A phenylalanine on one strand of the target, touched by a binder helix and binder strands at once, is the landmark of this site. The target is the probable ATP-dependent DNA helicase RecS from Montipora, possibly a single domain of it. Every structure and binding outcome here is predicted by computation, not measured.

Target sequence: MSTNPSFESDLPEALDRSLSSFPEVKSLKAEQRLVIEKVVHGRDVFAQLPTGFGKSLTFQILPPLCKCLKSMGHNFPSKPLVVIVSPLLSIMEDQVKWLRSWGFAAAYIGESNGNERSIIHGQGNFNFVYASPEYLAGDSRFRDMFSQDFYRKNTVAIVCDEVHTVVDW

Starting binder, 76 residues: MSDENYIRIIIAYDSDEGEFSEVSEKMIKKLSEIGEIEPIETDNVLIVKFDEEKLLEKQNIDLFEFLVEVFEIFRQ

Predicted complex (target, then binder):
């Protein structure tokens, strides 16, 4: 992703618009903003944040943010998504439920309602896909899904989310 | 997609303030082996540029194998 003067002037507005998708968030904290800004400028990030700080927002904002930036004429995917690797099923279930309640297409691999097949085959137009770390190590279908057009063209980030945190901003 | 990689890596870790040193030091060491770490305005965020060719060349592993190693650091 490149930077230019119109991108820098558009980014604050895109951030403000994207926050409206998250009902209980009024503004970004400094470290949240730093992470988000570096990611959309094409950088990878390691962030260690206090428990309850709102770490999830740093990556959950990316699909609506990138879609907003795309609508402003910037070079972002047309169907942006984030893949989140999270260690606990209960966390993934809670995050997916909250994201759905805010209007996002979210799912996790292993969900009993057939979403796993849609995820693996690049169907369903998801904004968020959660998976446990075990899929990184041993599931060839998970590795192969990133070669599919949907994921190759639209995945903004892969997130290693080592947390015991419920949704908290 | 022009010449930029859209897929970013975000490693997000919850920590109470008093426990920052050991896991973060191991992570910083791991990241410095395969990428450029830039100075940051805070101690809590590191900016990295991964290079998949360096992963394959220097460690003979792909990105997913690297991410498994990242999760193993958290579990120690």

The binder's first strand pairs with two target strands, around Phe46 and Cys160, while its third helix covers a nonpolar patch around target Leu136. All swaps are in the binder. Each round modifies the running best, initially the starting design.

Round 1 puts tyrosine in place of Glu4 and Phe71, arginine in place of Tyr6 and valine in place of Ile9. The variant is predicted to be an equally good binder and is not kept. Positions 4 and 6 hardly engage the target, and Val9 preserves the strand pairing. Tyr71 retains its nonpolar contacts and hydrogen-bonds to the backbone of target Val85 and Asp161, without evident benefit.

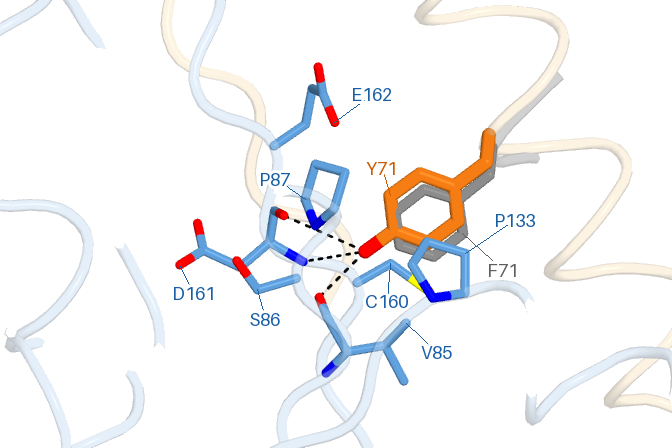
Tyrosine in place of Phe71 near target Val85, Pro133 and Asp161, with the old side chain gray, the new orange and target residues blue. The close-ups each come from a single predicted structure, whose polar contacts are dashed; only those that persist from model to model count as bonds in the text.

Round 2 tries arginine in place of Ala12, phenylalanine in place of Met27, glutamate in place of Leu31 and leucine in place of Glu65. Predicted binding is far worse, with no reliable placement of the binder. Arg12 may be repelled by target Lys55, and Glu31 puts charge where leucine touched target Phe46, but neither can be singled out.

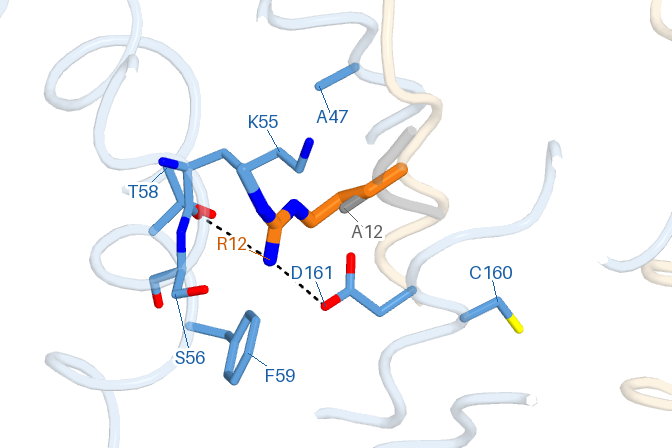
Arginine in place of Ala12, near target Lys55 and Phe59.

Round 3 brings glutamine in place of Ile7, tyrosine in place of Phe20, alanine in place of Val48 and lysine in place of Leu67. It is expected to underperform the running best. Gln7 loses target Ile158, Ala48 stops packing against target Asp44, and Lys67 leaves target Leu136 and Cys160. Thinner nonpolar packing is a plausible cause.

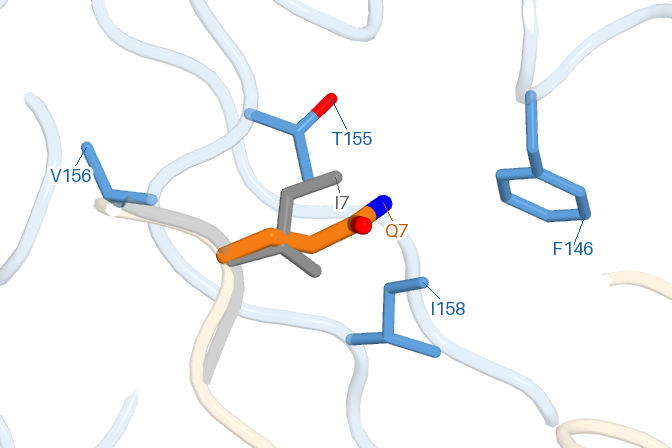
Glutamine in place of Ile7, near target Thr155 and Ile158.

After round 4, with phenylalanine in place of Ile9 and proline in place of Leu31, the binder is predicted to bind much more loosely. Phe9 keeps its backbone bonds and reaches target Ile158, but Pro31 abandons target Phe46. Proline, lacking an amide hydrogen, may also distort the first helix.

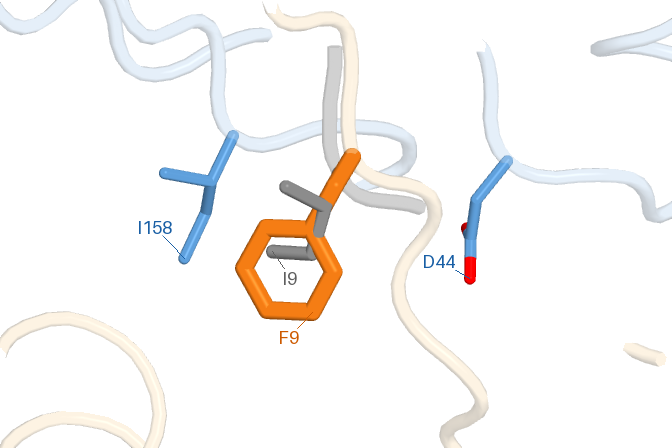
Phenylalanine in place of Ile9, beside target Asp44 and Ile158.

Round 5 has aspartate in place of Tyr6 and valine in place of Ile10, and predicted affinity is similar. Position 6 stays peripheral. The shorter Val10 gives up target Val39 and Ala157 but holds Val159 and its backbone bonds, which apparently suffices.

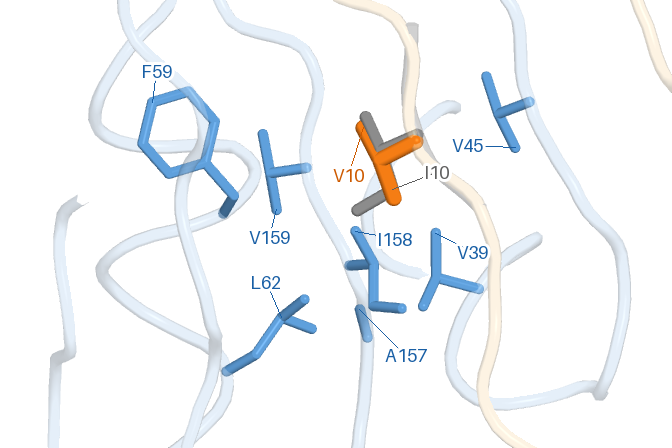
Valine in place of Ile10, near target Val39, Ala157 and Val159.

Round 6, with tyrosine in place of both Glu38 and Val68, gives an equivalent binder in the model. The salt bridge to target Arg43 disappears, while Tyr68 adds target Pro133 to its contacts. The two changes may offset each other, or both may matter little.

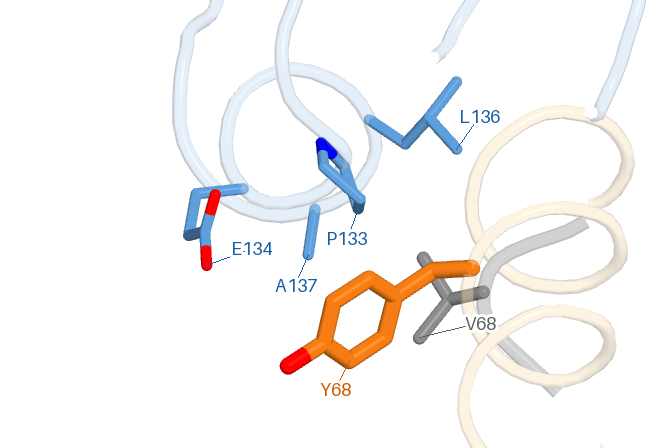
Tyrosine in place of Val68, near target Pro133, Leu136 and Ala137.

Round 7 combines tyrosine in place of Arg8, tryptophan in place of Ala12, leucine in place of Ser24 and histidine in place of Asn44. This is predicted to be a weaker binder. Hydrogen bonds from position 8 to target Gly42 and from position 24 to target Gln48 vanish. Trp12 touches more of the target, yet backbone bonds to target Glu162 are lost, suggesting that its bulk disturbs the pairing.

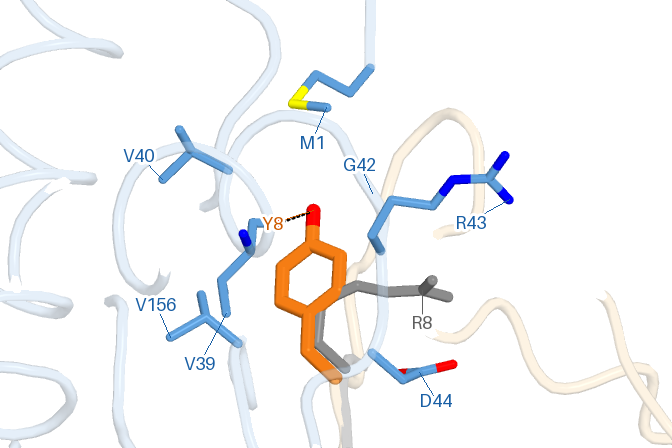
Tyrosine in place of Arg8, near target Val39, Gly42 and Val156.

Round 8 puts glutamate in place of Arg8, lysine in place of Tyr13, tyrosine in place of Asp14 and aspartate in place of Glu19. Computed binding is far worse, and no dependable complex emerges. Removing Asp14 forfeits a salt bridge to target Lys55, and Glu8 would sit near the like-charged target Asp44, though these explanations remain guesses.

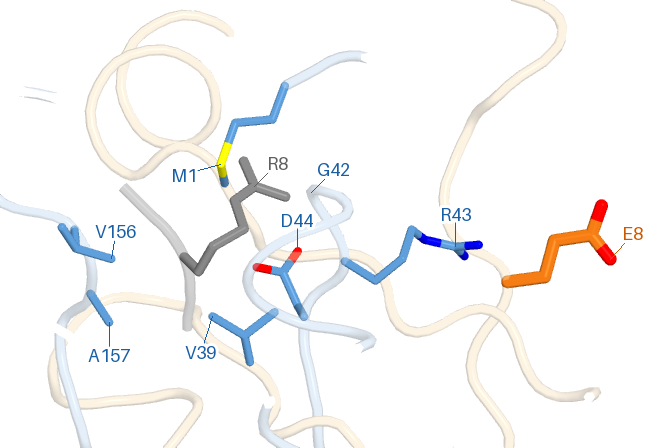
Glutamate in place of Arg8 near target Gly42 and Asp44, with the variant laid onto the earlier design's pose.

Round 9 carries glutamate in place of Ser24 and arginine in place of Lys49, and is predicted to match the running best. Glu24 still hydrogen-bonds to target Gln48 and now packs against it, as binder Phe20 loses that contact. Arg49 lies near target Arg43, a like-charge pairing with no obvious cost.

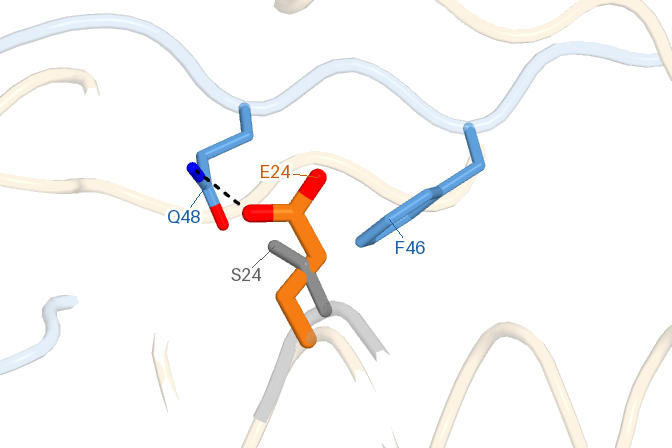
Glutamate in place of Ser24, beside target Phe46 and Gln48.

After round 10, with valine in place of Ile10 and leucine in place of Phe20, the binder is expected to bind as before. Val10 again keeps its strand pairing, and Leu20 only grazes target Gln48, so the ring seems dispensable here. The starting design remains the running best.

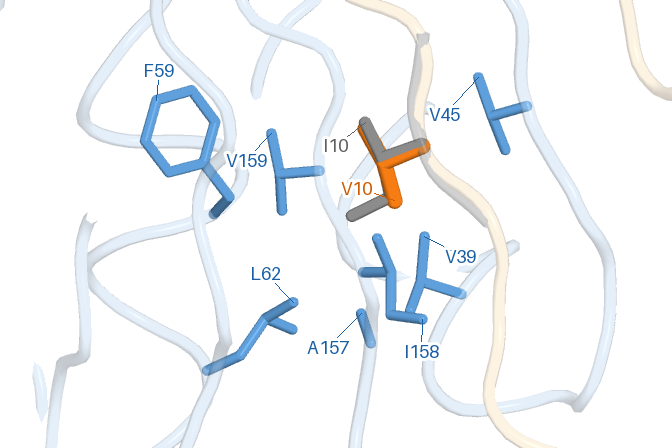
Valine in place of Ile10, among target Val39, Ala157 and Val159.

Round 11 puts leucine in place of Ala12 and tryptophan in place of Val48. Predicted affinity is far higher, and this becomes the running best. Leu12 reaches beyond target Lys55 to Phe59 and Val159 with its backbone bonds intact. It seems to fill a nonpolar space without arginine's charge or tryptophan's bulk. Trp48 adds packing on target Val45, so the credit cannot be divided.

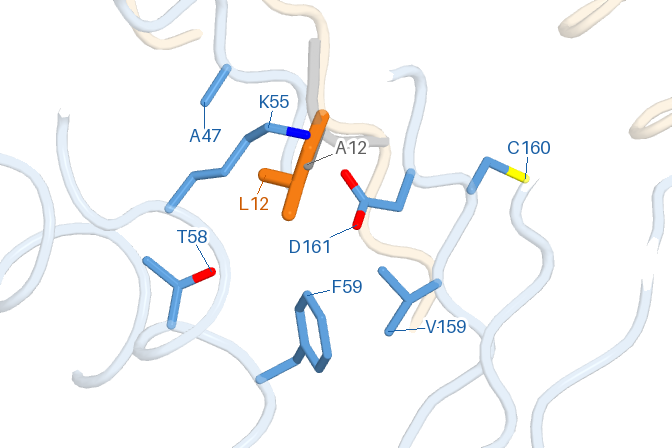
Leucine in place of Ala12, near target Lys55, Phe59 and Val159.

Round 12, with glutamine in place of Asn44 and glutamate in place of Phe64, is a weaker binder in the model. Gln44 loses the backbone pairing with target Gln48. Glu64 keeps target Phe142 but not Arg143 or Phe146, and its charge probably suits this aromatic patch poorly.

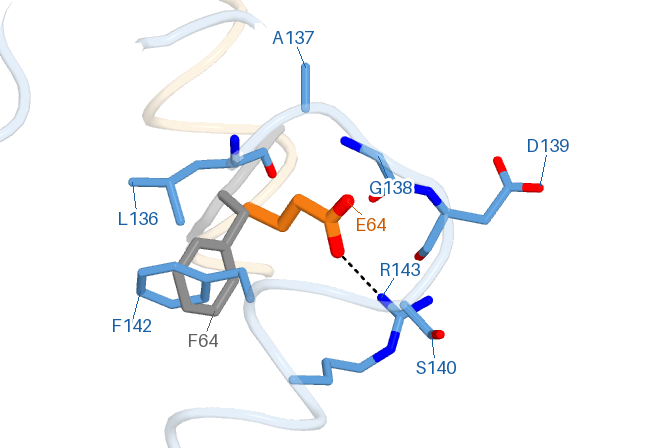
Glutamate in place of Phe64, near target Leu136, Phe142 and Arg143.

Round 13 tests alanine in place of Leu46, isoleucine in place of Phe50, leucine in place of Phe74 and glutamate in place of Arg75. The variant is predicted to bind equally well. Ala46 and Ile50 keep their backbone bonds to target Phe46 and Asp44, which need no particular side chain. Leu74 still touches target Glu162, and position 75 makes no lasting contact.

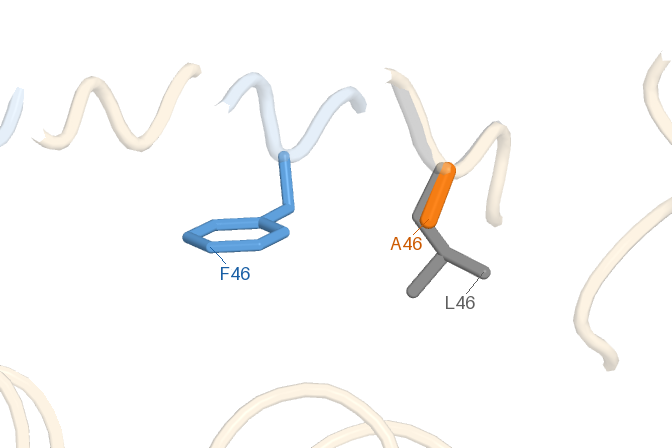
Alanine in place of Leu46, beside target Phe46.

In round 14, tryptophan in place of Asp3 and valine in place of Phe64 leave predicted binding about the same. Val64 loses target Phe146, while Trp3 picks up that ring and target Arg152. Either a small nonpolar residue suffices at 64 or the tryptophan compensates.

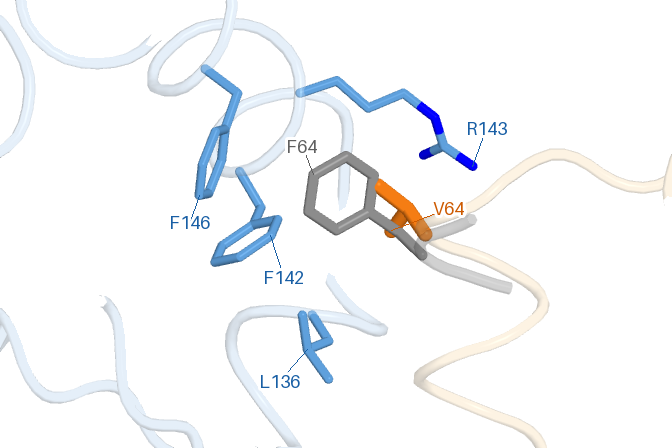
Valine in place of Phe64, near target Phe142, Arg143 and Phe146.

Round 15 carries alanine in place of Ser15, asparagine in place of both Glu17 and Ser24, and valine in place of Leu63. It is expected to underperform the running best. Ala15 adds packing on target Leu49, Asn17 bonds to target His164, and Val63 makes no contact. Position 24 and binder Phe20 both leave target Phe46, but the mixed contacts do not clearly explain the decline.

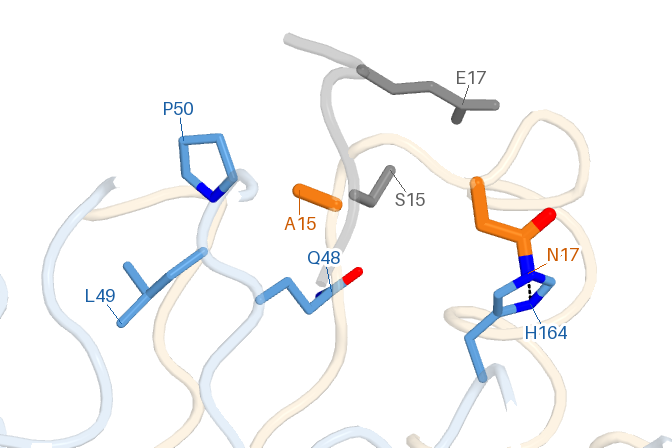
Alanine in place of Ser15 and asparagine in place of Glu17, near target Gln48, Leu49 and His164.

After round 16, with asparagine in place of Met1, glycine in place of both Tyr13 and Ser24, and lysine in place of Val23, the binder is predicted to bind more tightly and becomes the running best. The glycines shed side-chain contacts with target Phe46 and Gln48, though Gly13 keeps its strand pairing. Lys23 forms a salt bridge with target Glu162, perhaps using room the tyrosine vacates. Asn1 stays clear of the target.

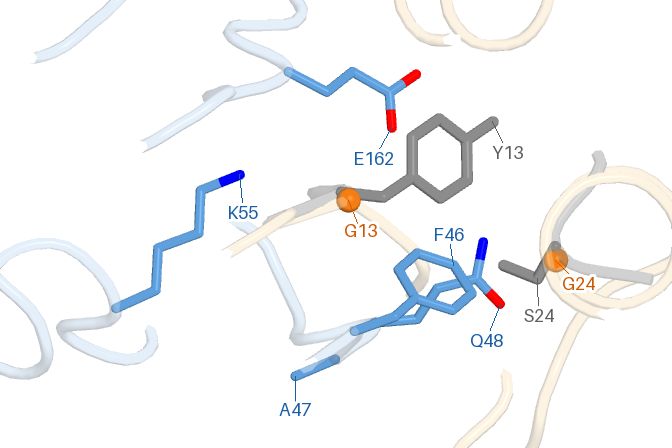
Glycine in place of Tyr13 and Ser24, near target Phe46, Gln48 and Glu162.

Round 17 has leucine in place of Gly13 and aspartate in place of Met27. Predicted affinity is far lower. Leu13 gains packing, but Asp27 loses target Phe46, and binder Ser21 loses its bonds to target Gln48. Since tyrosine was accommodated at 13, size alone is an unlikely explanation, and charge replacing methionine may contribute.

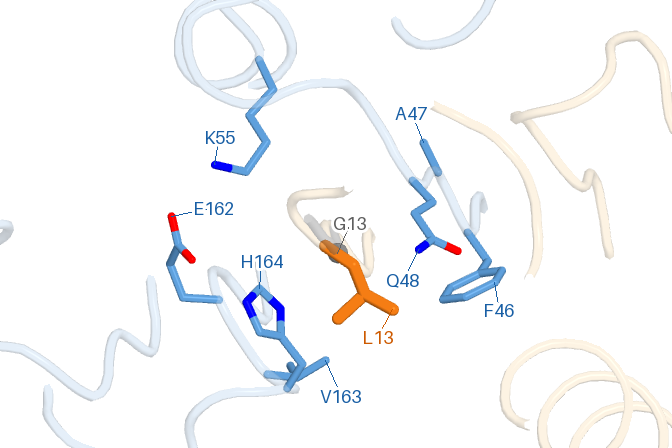
Leucine in place of Gly13, among target Phe46, Gln48, Val163 and His164.

Round 18 puts leucine in place of Glu38, glycine in place of Asp62, aspartate in place of Glu65 and isoleucine in place of Phe71. The model ranks it a weaker binder. Leu38 forfeits salt bridges to target Lys38 and Arg43, while Asp65 takes over the bridge to target Arg143 from position 62. Ile71 and binder Leu67 both lose target Leu136. Because removing Glu38 was tolerated earlier, that lost packing is the likelier cause.

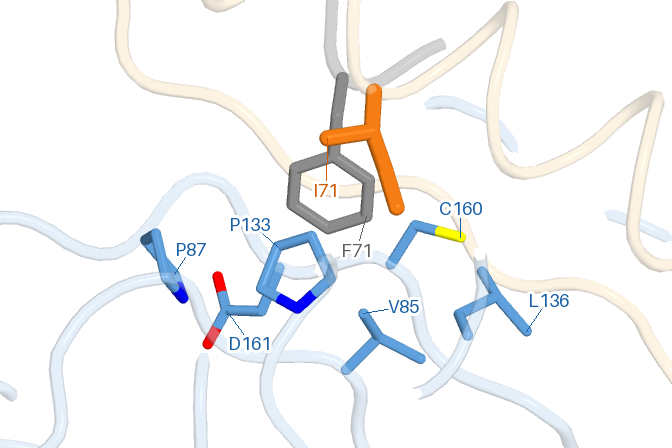
Isoleucine in place of Phe71, near target Val85, Pro133 and Leu136.

The best design overall is that of round 16, which also carries the swaps of round 11. Its modelled interface is confident, and it is predicted to bind far better than the start.

Final binder: NSDENYIRIIILGDSDEGEFSEKGEKMIKKLSEIGEIEPIETDNVLIWKFDEEKLLEKQNIDLFEFLVEVFEIFRQ

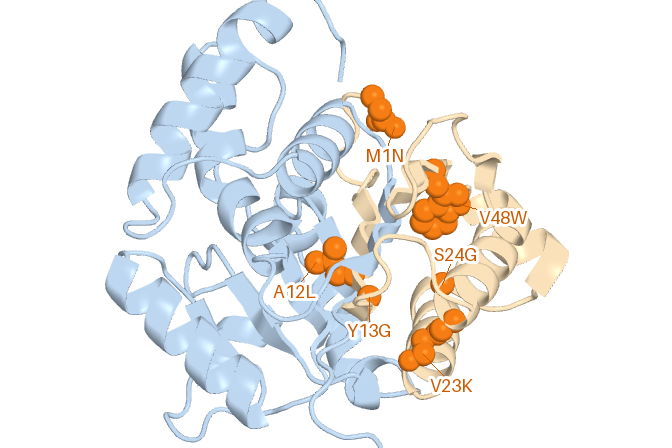
The final complex, with the target pale blue, the binder pale orange and side chains that differ from the start as orange spheres.

The predictions favor a binder that preserves backbone pairing along positions 8 to 15 and at 44, 46 and 48. On that framework, they favor leucine at 12 against target Phe59 and Val159, together with tryptophan at 48. Glycine at 13 and 24 accompanies lysine at 23 facing target Glu162, and Asp14 complements target Lys55. Nonpolar Met27 and Leu31 cover target Phe46, while nonpolar residues at 64 and 67 and an aromatic ring at 71 cover the patch around target Leu136. Positions 9, 10 and 46 tolerate smaller aliphatic side chains.

The changes to avoid, inferred from swaps made in groups, are charge at 12, 27, 31, 64 or 67, tryptophan at 12, proline in the first helix, and added packing that comes at the expense of strand pairing.